The target is a GntR family transcriptional regulator from Vibrionaceae, possibly a single domain of it.

Target sequence: MQDKITQIEETILPVHLFPKMNDTLVESSLQKLALSLGLEIDSYLTSYKAVSVSSEDAKILQCKRSTSAMNITNRGFLTSGEAFIVSDIIDINYQCTYHTKFNNESLQYRDQNDR

Starting nanobody, numbered sequentially: EVQLQASGGGLVQAGGSLRLSCAASGRTSSRNPWAWFRQAPGKEREFVTAIAASVGFTSYTDSVKGRFTISRDNAKNTVYLEMNSLKPEDTAVYYCATRLRRRGLVIISIDDMDYWGQGTQVTVSS

Predicted structure:
């Protein structure tokens, strides 16, 4: 692939929940793997933080040090409350656009936004 | 280049405690995960515990859960393993390890370590 690398991602799996982890399993979807092992996924907690790229990460990303980036941390939780996956991402090309439909019924009880 | 020195092993009676240290020389990142592994005589090296301090994550193999605690002192470039309620089956050479930051998607597993310490012997007698 000739696409430019724009992120560094590290994902950490608890060994006791993934006892037969190997290279083949690593190449598949981790959510799909967790479900196939019978793990009951409850929720994800995602944090977004604006950061400057460190000199170490700048070498990996082939960008200027202190380039603006988004640090995205994602933790997946089981219904037991235990974290089953933690991802830590540094992304120099992150953007997110949301399309949210207007709900006129809700607006009847709050100020209308007409921008 | 990173070099790791594990220390703090020794002989202890069952029920006792030890604290292992793994000091790194060379440059490490606050985002590098660290792990402890152990190898008993005649057995394959096995995962014991890992820490990714930048995301507040720790993981322990079931046999040590509740008895062992991993921690990191980023300022001293050192990772610790506090071992309590030691059992004869904990007898092993304990190795610390860390992995490098890489581009793209990288899955952290027990086989994904780039640097290893030489190990420290822990012996737990009955």
């Amino acid at each position: 692939m000739q696409d430019k690398i724009t992120q560094i991602e590290e994902t950490i799996l608890p060994v006791h929940l993934f006892p037969k982890m190997n290279d083949t399993l690593v190449e598949s979807s981790l959510q799909k793997l967790a479900l196939s092992l019978g793990l009951e996924i409850d929720s994800y907690l995602t944090s977004y933080k604006a950061v400057s790229v460190s000199s170490e990460d700048a070498k990996i990303l082939q960008c200027k040090r202190s380039t603006s980036a988004m640090n995205i941390t994602n933790r997946g939780f089981l219904t037991s409350g235990e974290a089953f996956i933690v991802s830590d991402i540094i992304d120099i090309n992150y953007q997110c656009t949301y399309h949210t439909k207007f709900n006129n019924e809700s607006l009847q009880y709050r100020d209308q936004n007409d921008r | 280049e990173v070099q790791l020195q594990a220390s703090g092993g020794g002989l202890v009676q069952a029920g006792g405690s030890l604290r292992l240290s793994c000091a790194a020389s060379g440059r490490t990142s606050s985002r590098n995960p660290w792990a402890w592994f152990r190898q008993a005589p005649g057995k394959e090296r096995e995962f014991v515990t890992a820490i990714a301090a930048s995301v507040g994550f720790t993981s322990y193999t079931d046999s040590v859960k509740g008895r062992f605690t991993i921690s990191r002192d980023n300022a001293k470039n050192t990772v610790y393993l506090e071992m309590n309620s030691l059992k004869p089956e904990d007898t092993a050479v304990y190795y610390c390890a860390t992995r490098l930051r890489r581009r793209g998607l990288v899955i952290i597993s027990i086989d994904d370590m780039d640097y290893w310490g030489q190990g420290t012997q822990v012996t737990v007698s009955s």

Nothing here was measured at the bench; both the structures and the outcomes are computed predictions.

## Round 1

The nanobody receives Pro33→Ala in CDR1, with Arg99→Lys and Arg101→Tyr in CDR3. Pro33 has no steady partner, but both arginines form salt bridges with target Glu10, and Arg101 also reaches target Asp57.

The variant is predicted to bind more weakly than the starting design, which remains the reference. It cannot be placed reliably. Removing positive charge from an acidic patch is a plausible cause, though no substitution is isolated.

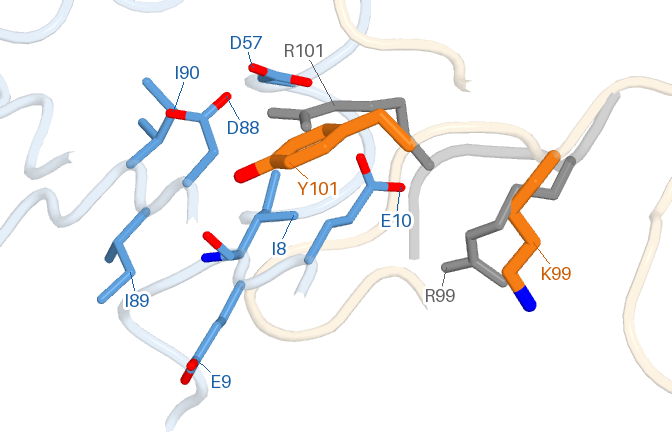
Arg101→Tyr and Arg99→Lys, overlaid on the reference pose near target Glu10 and Asp57, with old side chains gray, new ones orange and target residues blue. Only one of the repeated predictions is pictured each time, with dashes for its possible hydrogen bonds; the discussion ignores those that don't recur across predictions.

## Round 2

Arg31→Lys (CDR1), Val55→His (CDR2) and Ile108→Val (CDR3) come together. Arg31 bonds to target Asn71 and Asp88, Val55 rests on target Thr73, Val86 and Asp88, and Ile108 lies against target Ile12.

The set is predicted to be harmless, and the reference stays. The pose shifts: Lys31 pairs with target Asp57, His55 only grazes the target, and Val108 keeps Ile12 while adding a backbone bond to target Thr11. Gains seem to offset losses.

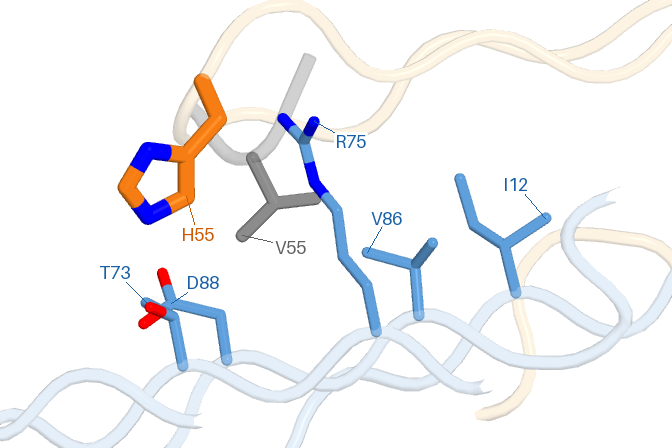
Val55→His beside target Thr73, Arg75, Val86 and Asp88.

## Round 3

Arg31→Lys and Ile108→Val return with Gly104→Ser in CDR3. Besides the contacts just described, this involves the backbone hydrogen bond from Gly104 to target Glu9.

Weaker binding is predicted, so the reference stands. No dependable pose emerges. Suspicion falls on Ser104, since glycine permits backbone angles that other residues resist, but the absence of His55 also separates this round from the previous one.

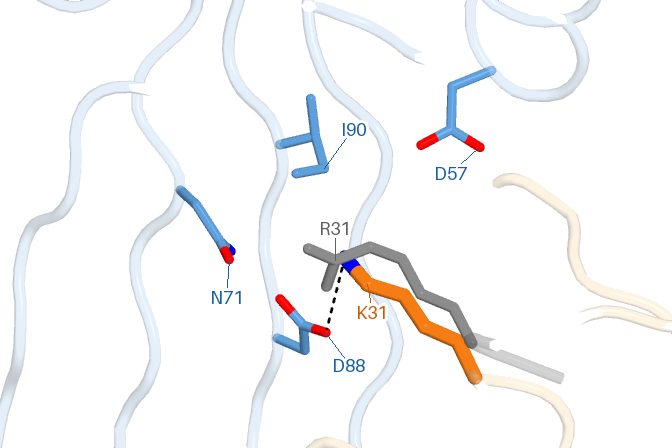
Arg31→Lys near target Asp57, Asn71 and Asp88.

## Round 4

The substitutions are Arg31→His, Arg101→Glu and, in CDR3, Val106→Leu. The arginines supply salt bridges to target Asp88, Glu10 and Asp57, while Val106 pairs its backbone with target Thr11.

Predicted binding is essentially unchanged, and the reference is kept. In a shifted pose, His31 and Glu101 lose the bridges, but Leu106 extends the backbone pairing to target Leu13 and covers target Ile12. Better strand pairing may compensate for the lost charges.

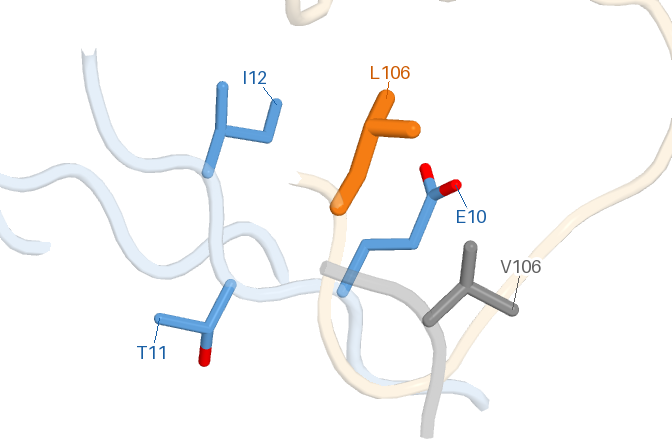
Val106→Leu near target Glu10, Thr11 and Ile12, with the old binder overlaid on the new pose.

## Round 5

This round combines Pro33→Glu, Phe57→Arg (CDR2) and Ser109→Asn (CDR3). Only Phe57 has steady contacts, with target Ile12, Pro14 and Val86.

The combination is predicted to be very harmful and is dropped. Its placement is uncertain, but a charge replacing a ring on that hydrophobic patch is a likely cost, and Glu33 may add to it.

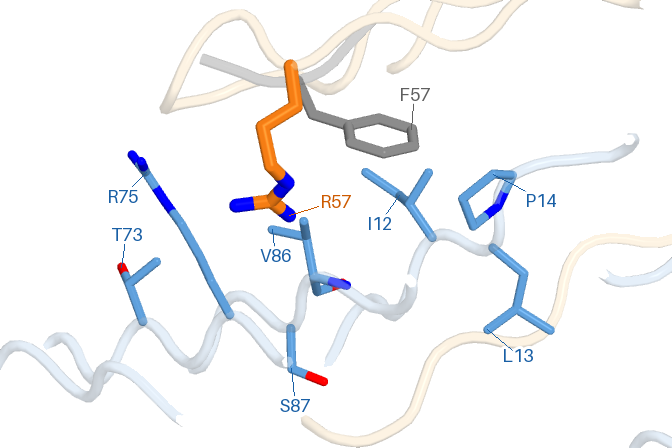
Phe57→Arg, overlaid on the reference pose near target Ile12, Pro14 and Val86.

## Round 6

Phe57→Tyr alters the same ring, alongside Arg27→Met (CDR1) and Arg103→Glu (CDR3). Arg27 forms a salt bridge with target Glu56, and Arg103 leans on target Ile5 and Ile60.

The nanobody is predicted to bind more weakly, leaving the reference in place. Met27 finds no partner, Glu103 makes only glancing contact, and Tyr57 sits on target Ala83 and Val86. A more negative binder probably suits this acidic surface poorly.

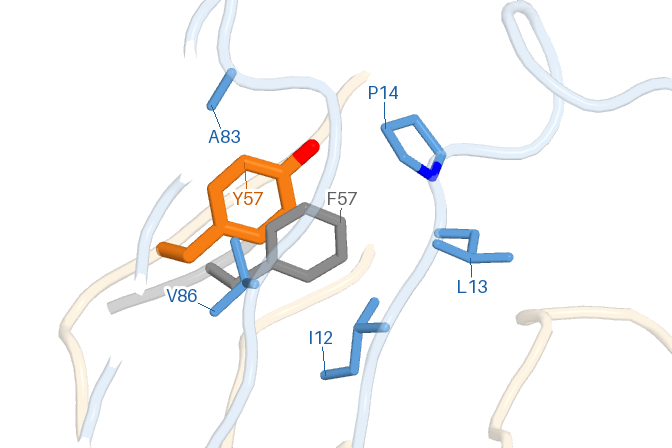
Phe57→Tyr among target Ile12, Pro14, Ala83 and Val86.

## Round 7

CDR3 takes Arg101→His, Gly104→Tyr and Val106→Tyr. The old residues provide the bridges to target Glu10 and Asp57 and the backbone bonds to target Glu9 and Thr11.

These substitutions are predicted to be harmful and are not kept. The model settles on no clear pose; bulky rings may obstruct the close approach that backbone pairing requires.

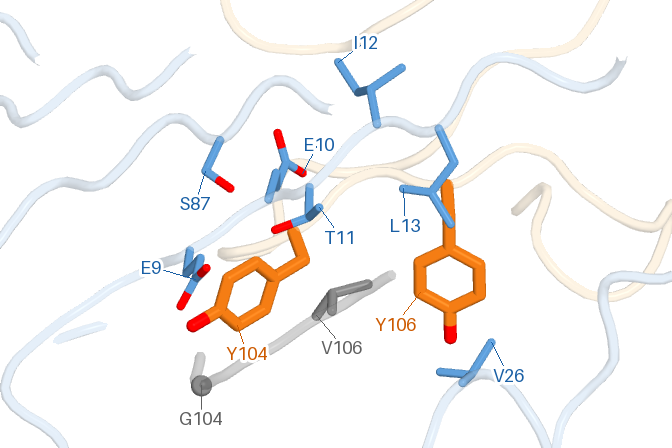
Val106→Tyr and Gly104→Tyr, overlaid on the reference pose along target Glu9 to Leu13.

## Round 8

Thr28→Ile in CDR1 joins Ile107→His and Ile108→Leu in CDR3. Thr28 has no steady contact, Ile107 touches target Val26, and Ile108 touches target Ile12.

The variant is predicted to bind more tightly and becomes the reference. His107 nestles among target Leu13, Val15, Phe18 and Met21 and hydrogen-bonds to the Phe18 backbone. Leu108 retains Ile12, while Ile28 merely brushes target Glu56. A ring that both packs and bonds is an attractive explanation, although CDR2 contacts also rearrange.

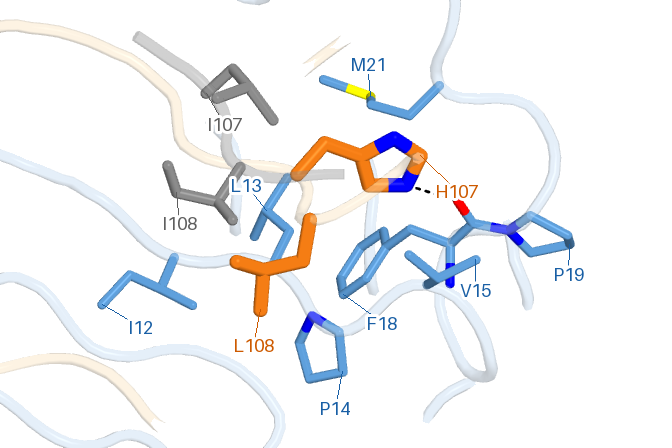
Ile107→His and Ile108→Leu near target Ile12, Leu13, Val15, Phe18 and Met21, with the old binder overlaid on the new pose.

## Round 9

Next come Ala53→Gly (CDR2), Arg101→Pro and Leu108→Ile. Ala53 rests on target Asp88, Arg101 bridges target Glu10 and Asp57 while touching target Ile60, and Leu108 covers target Ile12.

The prediction is for weaker binding, so the round 8 design stays. Pro101 loses contact, and Gly53 and Ile108 only skim the surface. All three positions give up packing, which probably contributes along with the lost bridges.

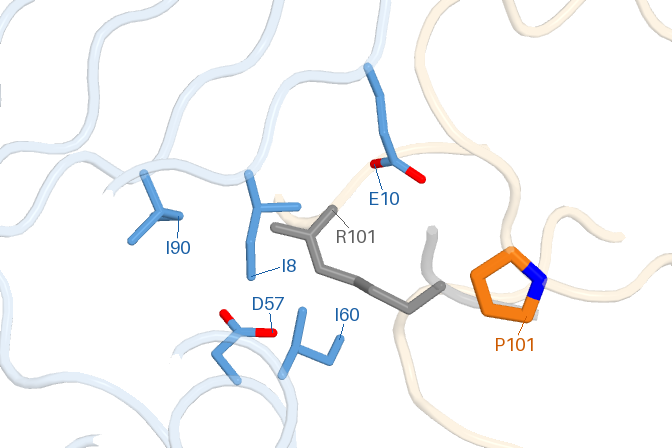
Arg101→Pro near target Glu10, Asp57 and Ile60.

## Round 10

Ser59→Thr (CDR2) accompanies Arg101→Tyr and Arg102→Lys (CDR3). Ser59 hydrogen-bonds to target His16, Arg101 holds its acidic partners, and Arg102 makes a backbone bond with target Glu10.

Binding is predicted to be much weaker, and the reference is unchanged. Tyr101 lies against target Ile8, Glu9 and Ile60, Thr59 meets target Pro14, and Lys102 hardly engages. Binder Arg31 and Ser54 also release target Asn71. The new packing apparently cannot repay the lost polar bonds.

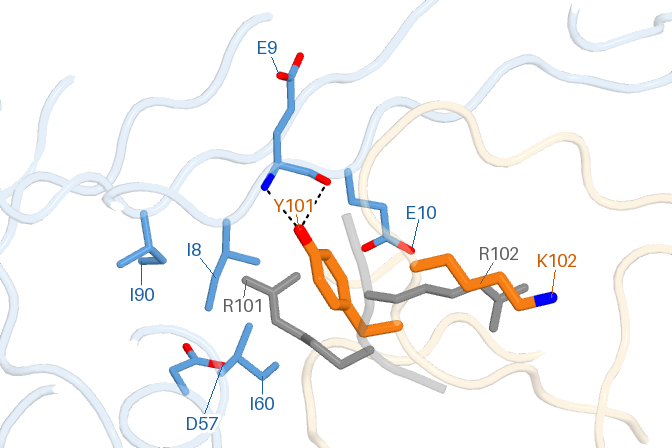
Arg101→Tyr and Arg102→Lys near target Ile8, Glu9, Glu10, Asp57 and Ile60.

## Round 11

Here the substitutions are Pro33→Ile, Phe57→Tyr and Leu105→Ile (CDR3). Pro33 still lacks a partner, Phe57 covers target Ile12, Pro14, Ala83 and Val86, and Leu105 touches target Thr11 and Leu13.

Together they are predicted to be helpful, making this the new reference. Ile33 reaches Ile12, Tyr57 keeps the patch apart from Pro14, and Ile105 lies against Leu13 and target Val26. Fuller burial of hydrophobic surface could explain the gain, though the credit cannot be divided.

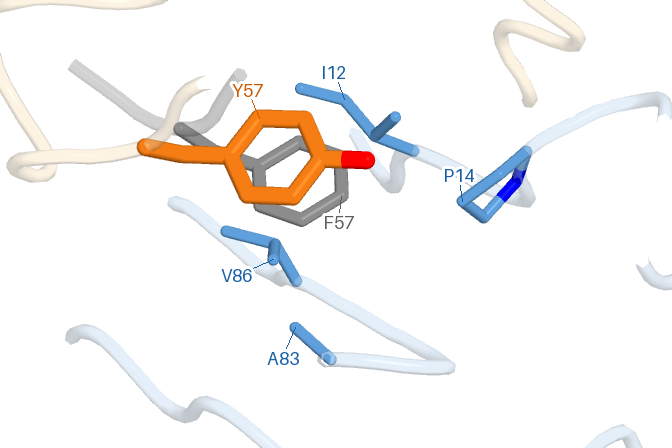
Phe57→Tyr beside target Ile12, Pro14, Ala83 and Val86.

## Round 12

Tyr57→Arg, Arg102→Glu and Ile105→Leu are tried together. Tyr57 covers target Ile12, Ala83 and Val86, Arg102 now just grazes target Glu10 and Ile60, and Ile105 contacts target Leu13 and Val26.

Far weaker binding is predicted, and the variant is set aside. It has no reliable pose. Arg57 again puts charge on a nonpolar patch, and Glu102 may be repelled by Glu10.

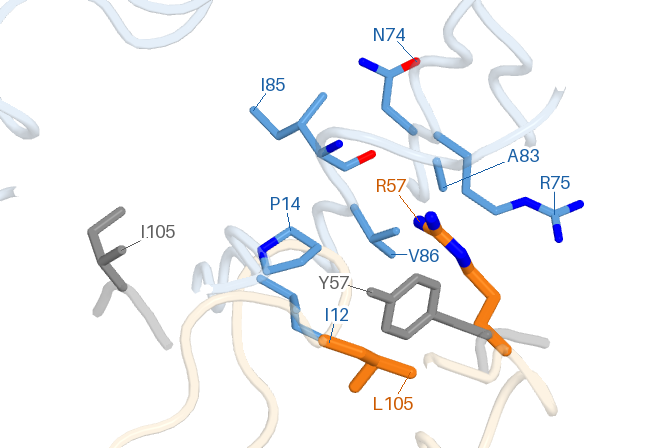
Tyr57→Arg and Ile105→Leu, overlaid on the reference pose, with target Ile12, Ala83 and Val86.

## Round 13

Gly104→Arg is made alone. The glycine's backbone bonds to target Glu9 and Thr11.

This substitution is predicted to be harmful, so glycine stays. Arg104 keeps the Glu9 bond but loses Thr11, and binder His107 lets go of target Asp23. With serine and tyrosine also appearing in weaker variants, the position seems to have little tolerance for a side chain.

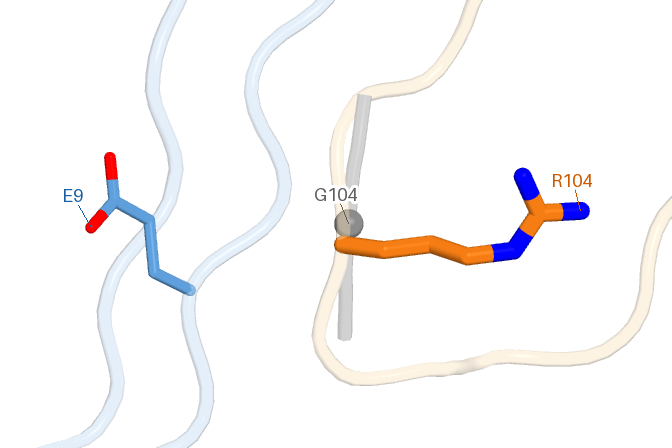
Gly104→Arg next to target Glu9.

## Round 14

Tyr57→Arg now stands by itself, removing the ring from target Ile12, Ala83 and Val86.

The variant is predicted to bind much more weakly and is discarded. Again no pose is trustworthy. This substitution could alone account for rounds 5 and 12, probably because a flexible, charged chain replaces a ring poorly on hydrophobic ground.

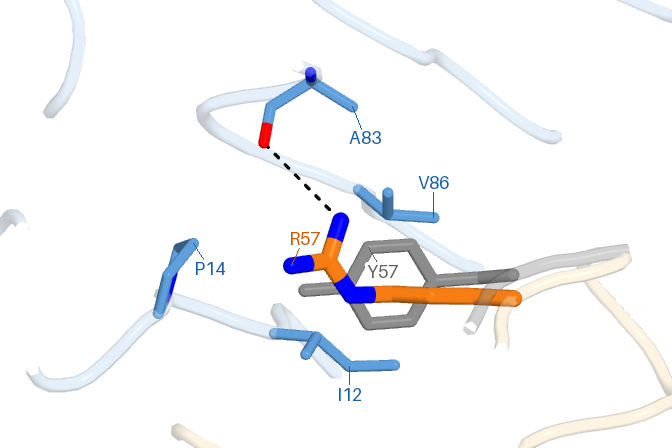
Tyr57→Arg at target Ile12, Pro14, Ala83 and Val86.

## Round 15

Ala52→Val in CDR2 comes with Tyr57→Phe and Arg103→Pro. Ala52 brushes target Ile12, Tyr57 occupies its usual patch, and Arg103 leans on target Ile8.

The trio is predicted to be harmless, and the round 11 design remains the reference. Val52 stays peripheral, Phe57 reproduces the tyrosine's contacts, and Pro103 touches Ile8 and target Ile60. Neither the hydroxyl at binder position 57 nor the charge at 103 appears essential.

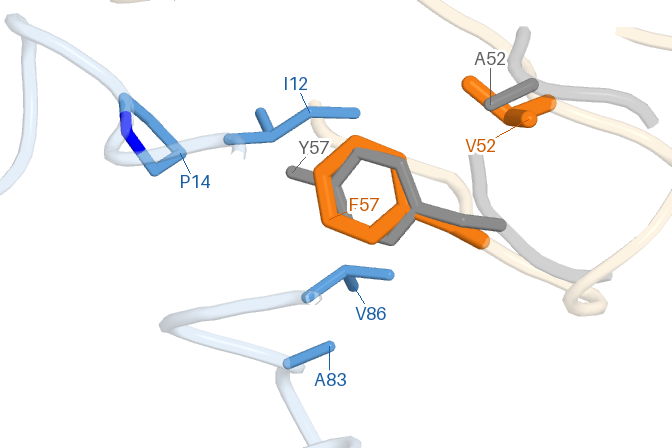
Tyr57→Phe and Ala52→Val near target Ile12, Ala83 and Val86.

## Round 16

The lone substitution Arg103→Ser shortens the side chain lying against target Ile8.

Tighter binding is predicted, and this design becomes the reference. Ser103 hydrogen-bonds to the backbone of target Glu9, and binder Ser54 gains a bond to target Asp88. The arginine formed no salt bridge, so a short hydroxyl that secures the strand pairing is probably the better fit.

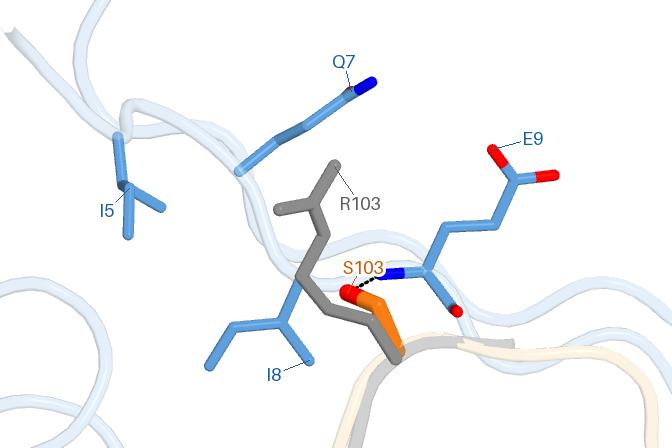
Arg103→Ser near target Ile5, Gln7, Ile8 and Glu9.

## Round 17

Val55→Asn, Ser103→Tyr and His107→Val are combined. Val55 rests on target Thr73, Val86 and Asp88, and Ser103 bonds to target Glu9. His107 touches target Met21 and hydrogen-bonds with target Leu13, Val15 and Asp23.

The result is predicted to be strongly harmful, so the reference holds. The variant cannot be positioned with confidence. Valine cannot reproduce histidine's side-chain bonds, but either other substitution could contribute too.

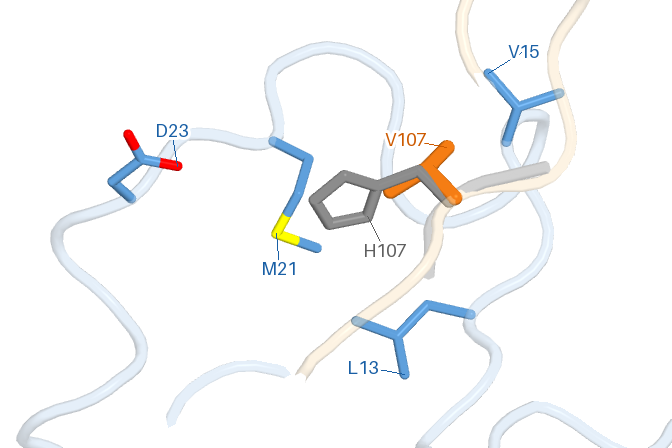
His107→Val among target Leu13, Val15, Met21 and Asp23.

## Round 18

Ser29→Ile changes a CDR1 residue that touches target Glu56.

The substitution is predicted to make no real difference and is not adopted. Ile29 has no steady partner, while binder Arg101 regains a salt bridge with target Asp88. The Glu56 contact seems dispensable.

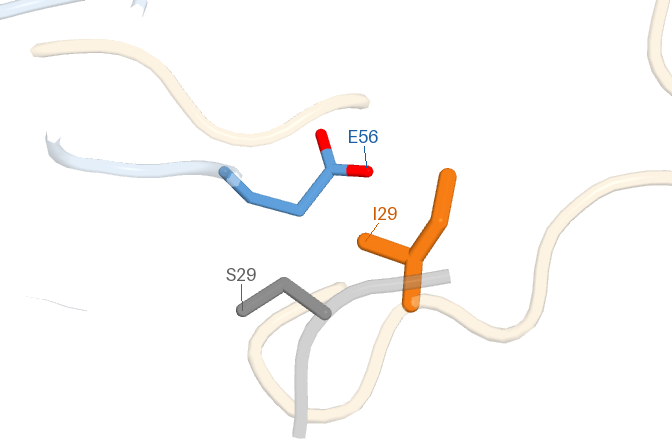
Ser29→Ile near target Glu56.

## What this target wants

The best design is that of round 16, carrying Thr28→Ile, Pro33→Ile, Phe57→Tyr, Arg103→Ser, Leu105→Ile, Ile107→His and Ile108→Leu. It is predicted to bind far more tightly than the start, with moderate confidence in its interface.

Final sequence: EVQLQASGGGLVQAGGSLRLSCAASGRISSRNIWAWFRQAPGKEREFVTAIAASVGYTSYTDSVKGRFTISRDNAKNTVYLEMNSLKPEDTAVYYCATRLRRSGIVHLSIDDMDYWGQGTQVTVSS

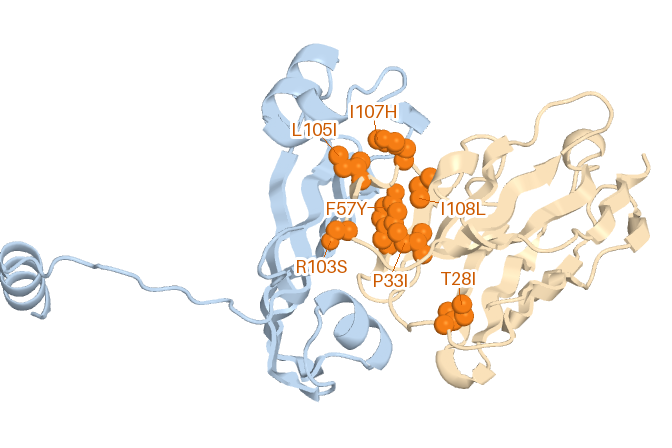
The final complex, with the target pale blue, the binder pale orange and side chains that differ from the start as orange spheres.

The predictions favor a CDR3 that pairs its backbone with the target strand from Glu9 to Leu13. In the binder, that suggests a small hydrogen-bonding residue at 103, glycine at 104, aliphatic residues at 105 and 106, and histidine at 107 reaching toward target Met21 and Asp23.

They also favor hydrophobic cover for target Ile12 and Val86, supplied by binder Ile33, Val55, Leu108 and an aromatic ring at 57. Binder Arg31, Arg99 and Arg101 complement target Asp88, Glu10 and Asp57, although round 4 suggests that some of these bridges can be traded for other contacts.

The clearest things to avoid, on these predictions, are arginines at binder positions 57 and 104. Crowding the paired strand with bulky rings and removing the salt bridges without compensation also look unfavorable, though that evidence comes from combined substitutions.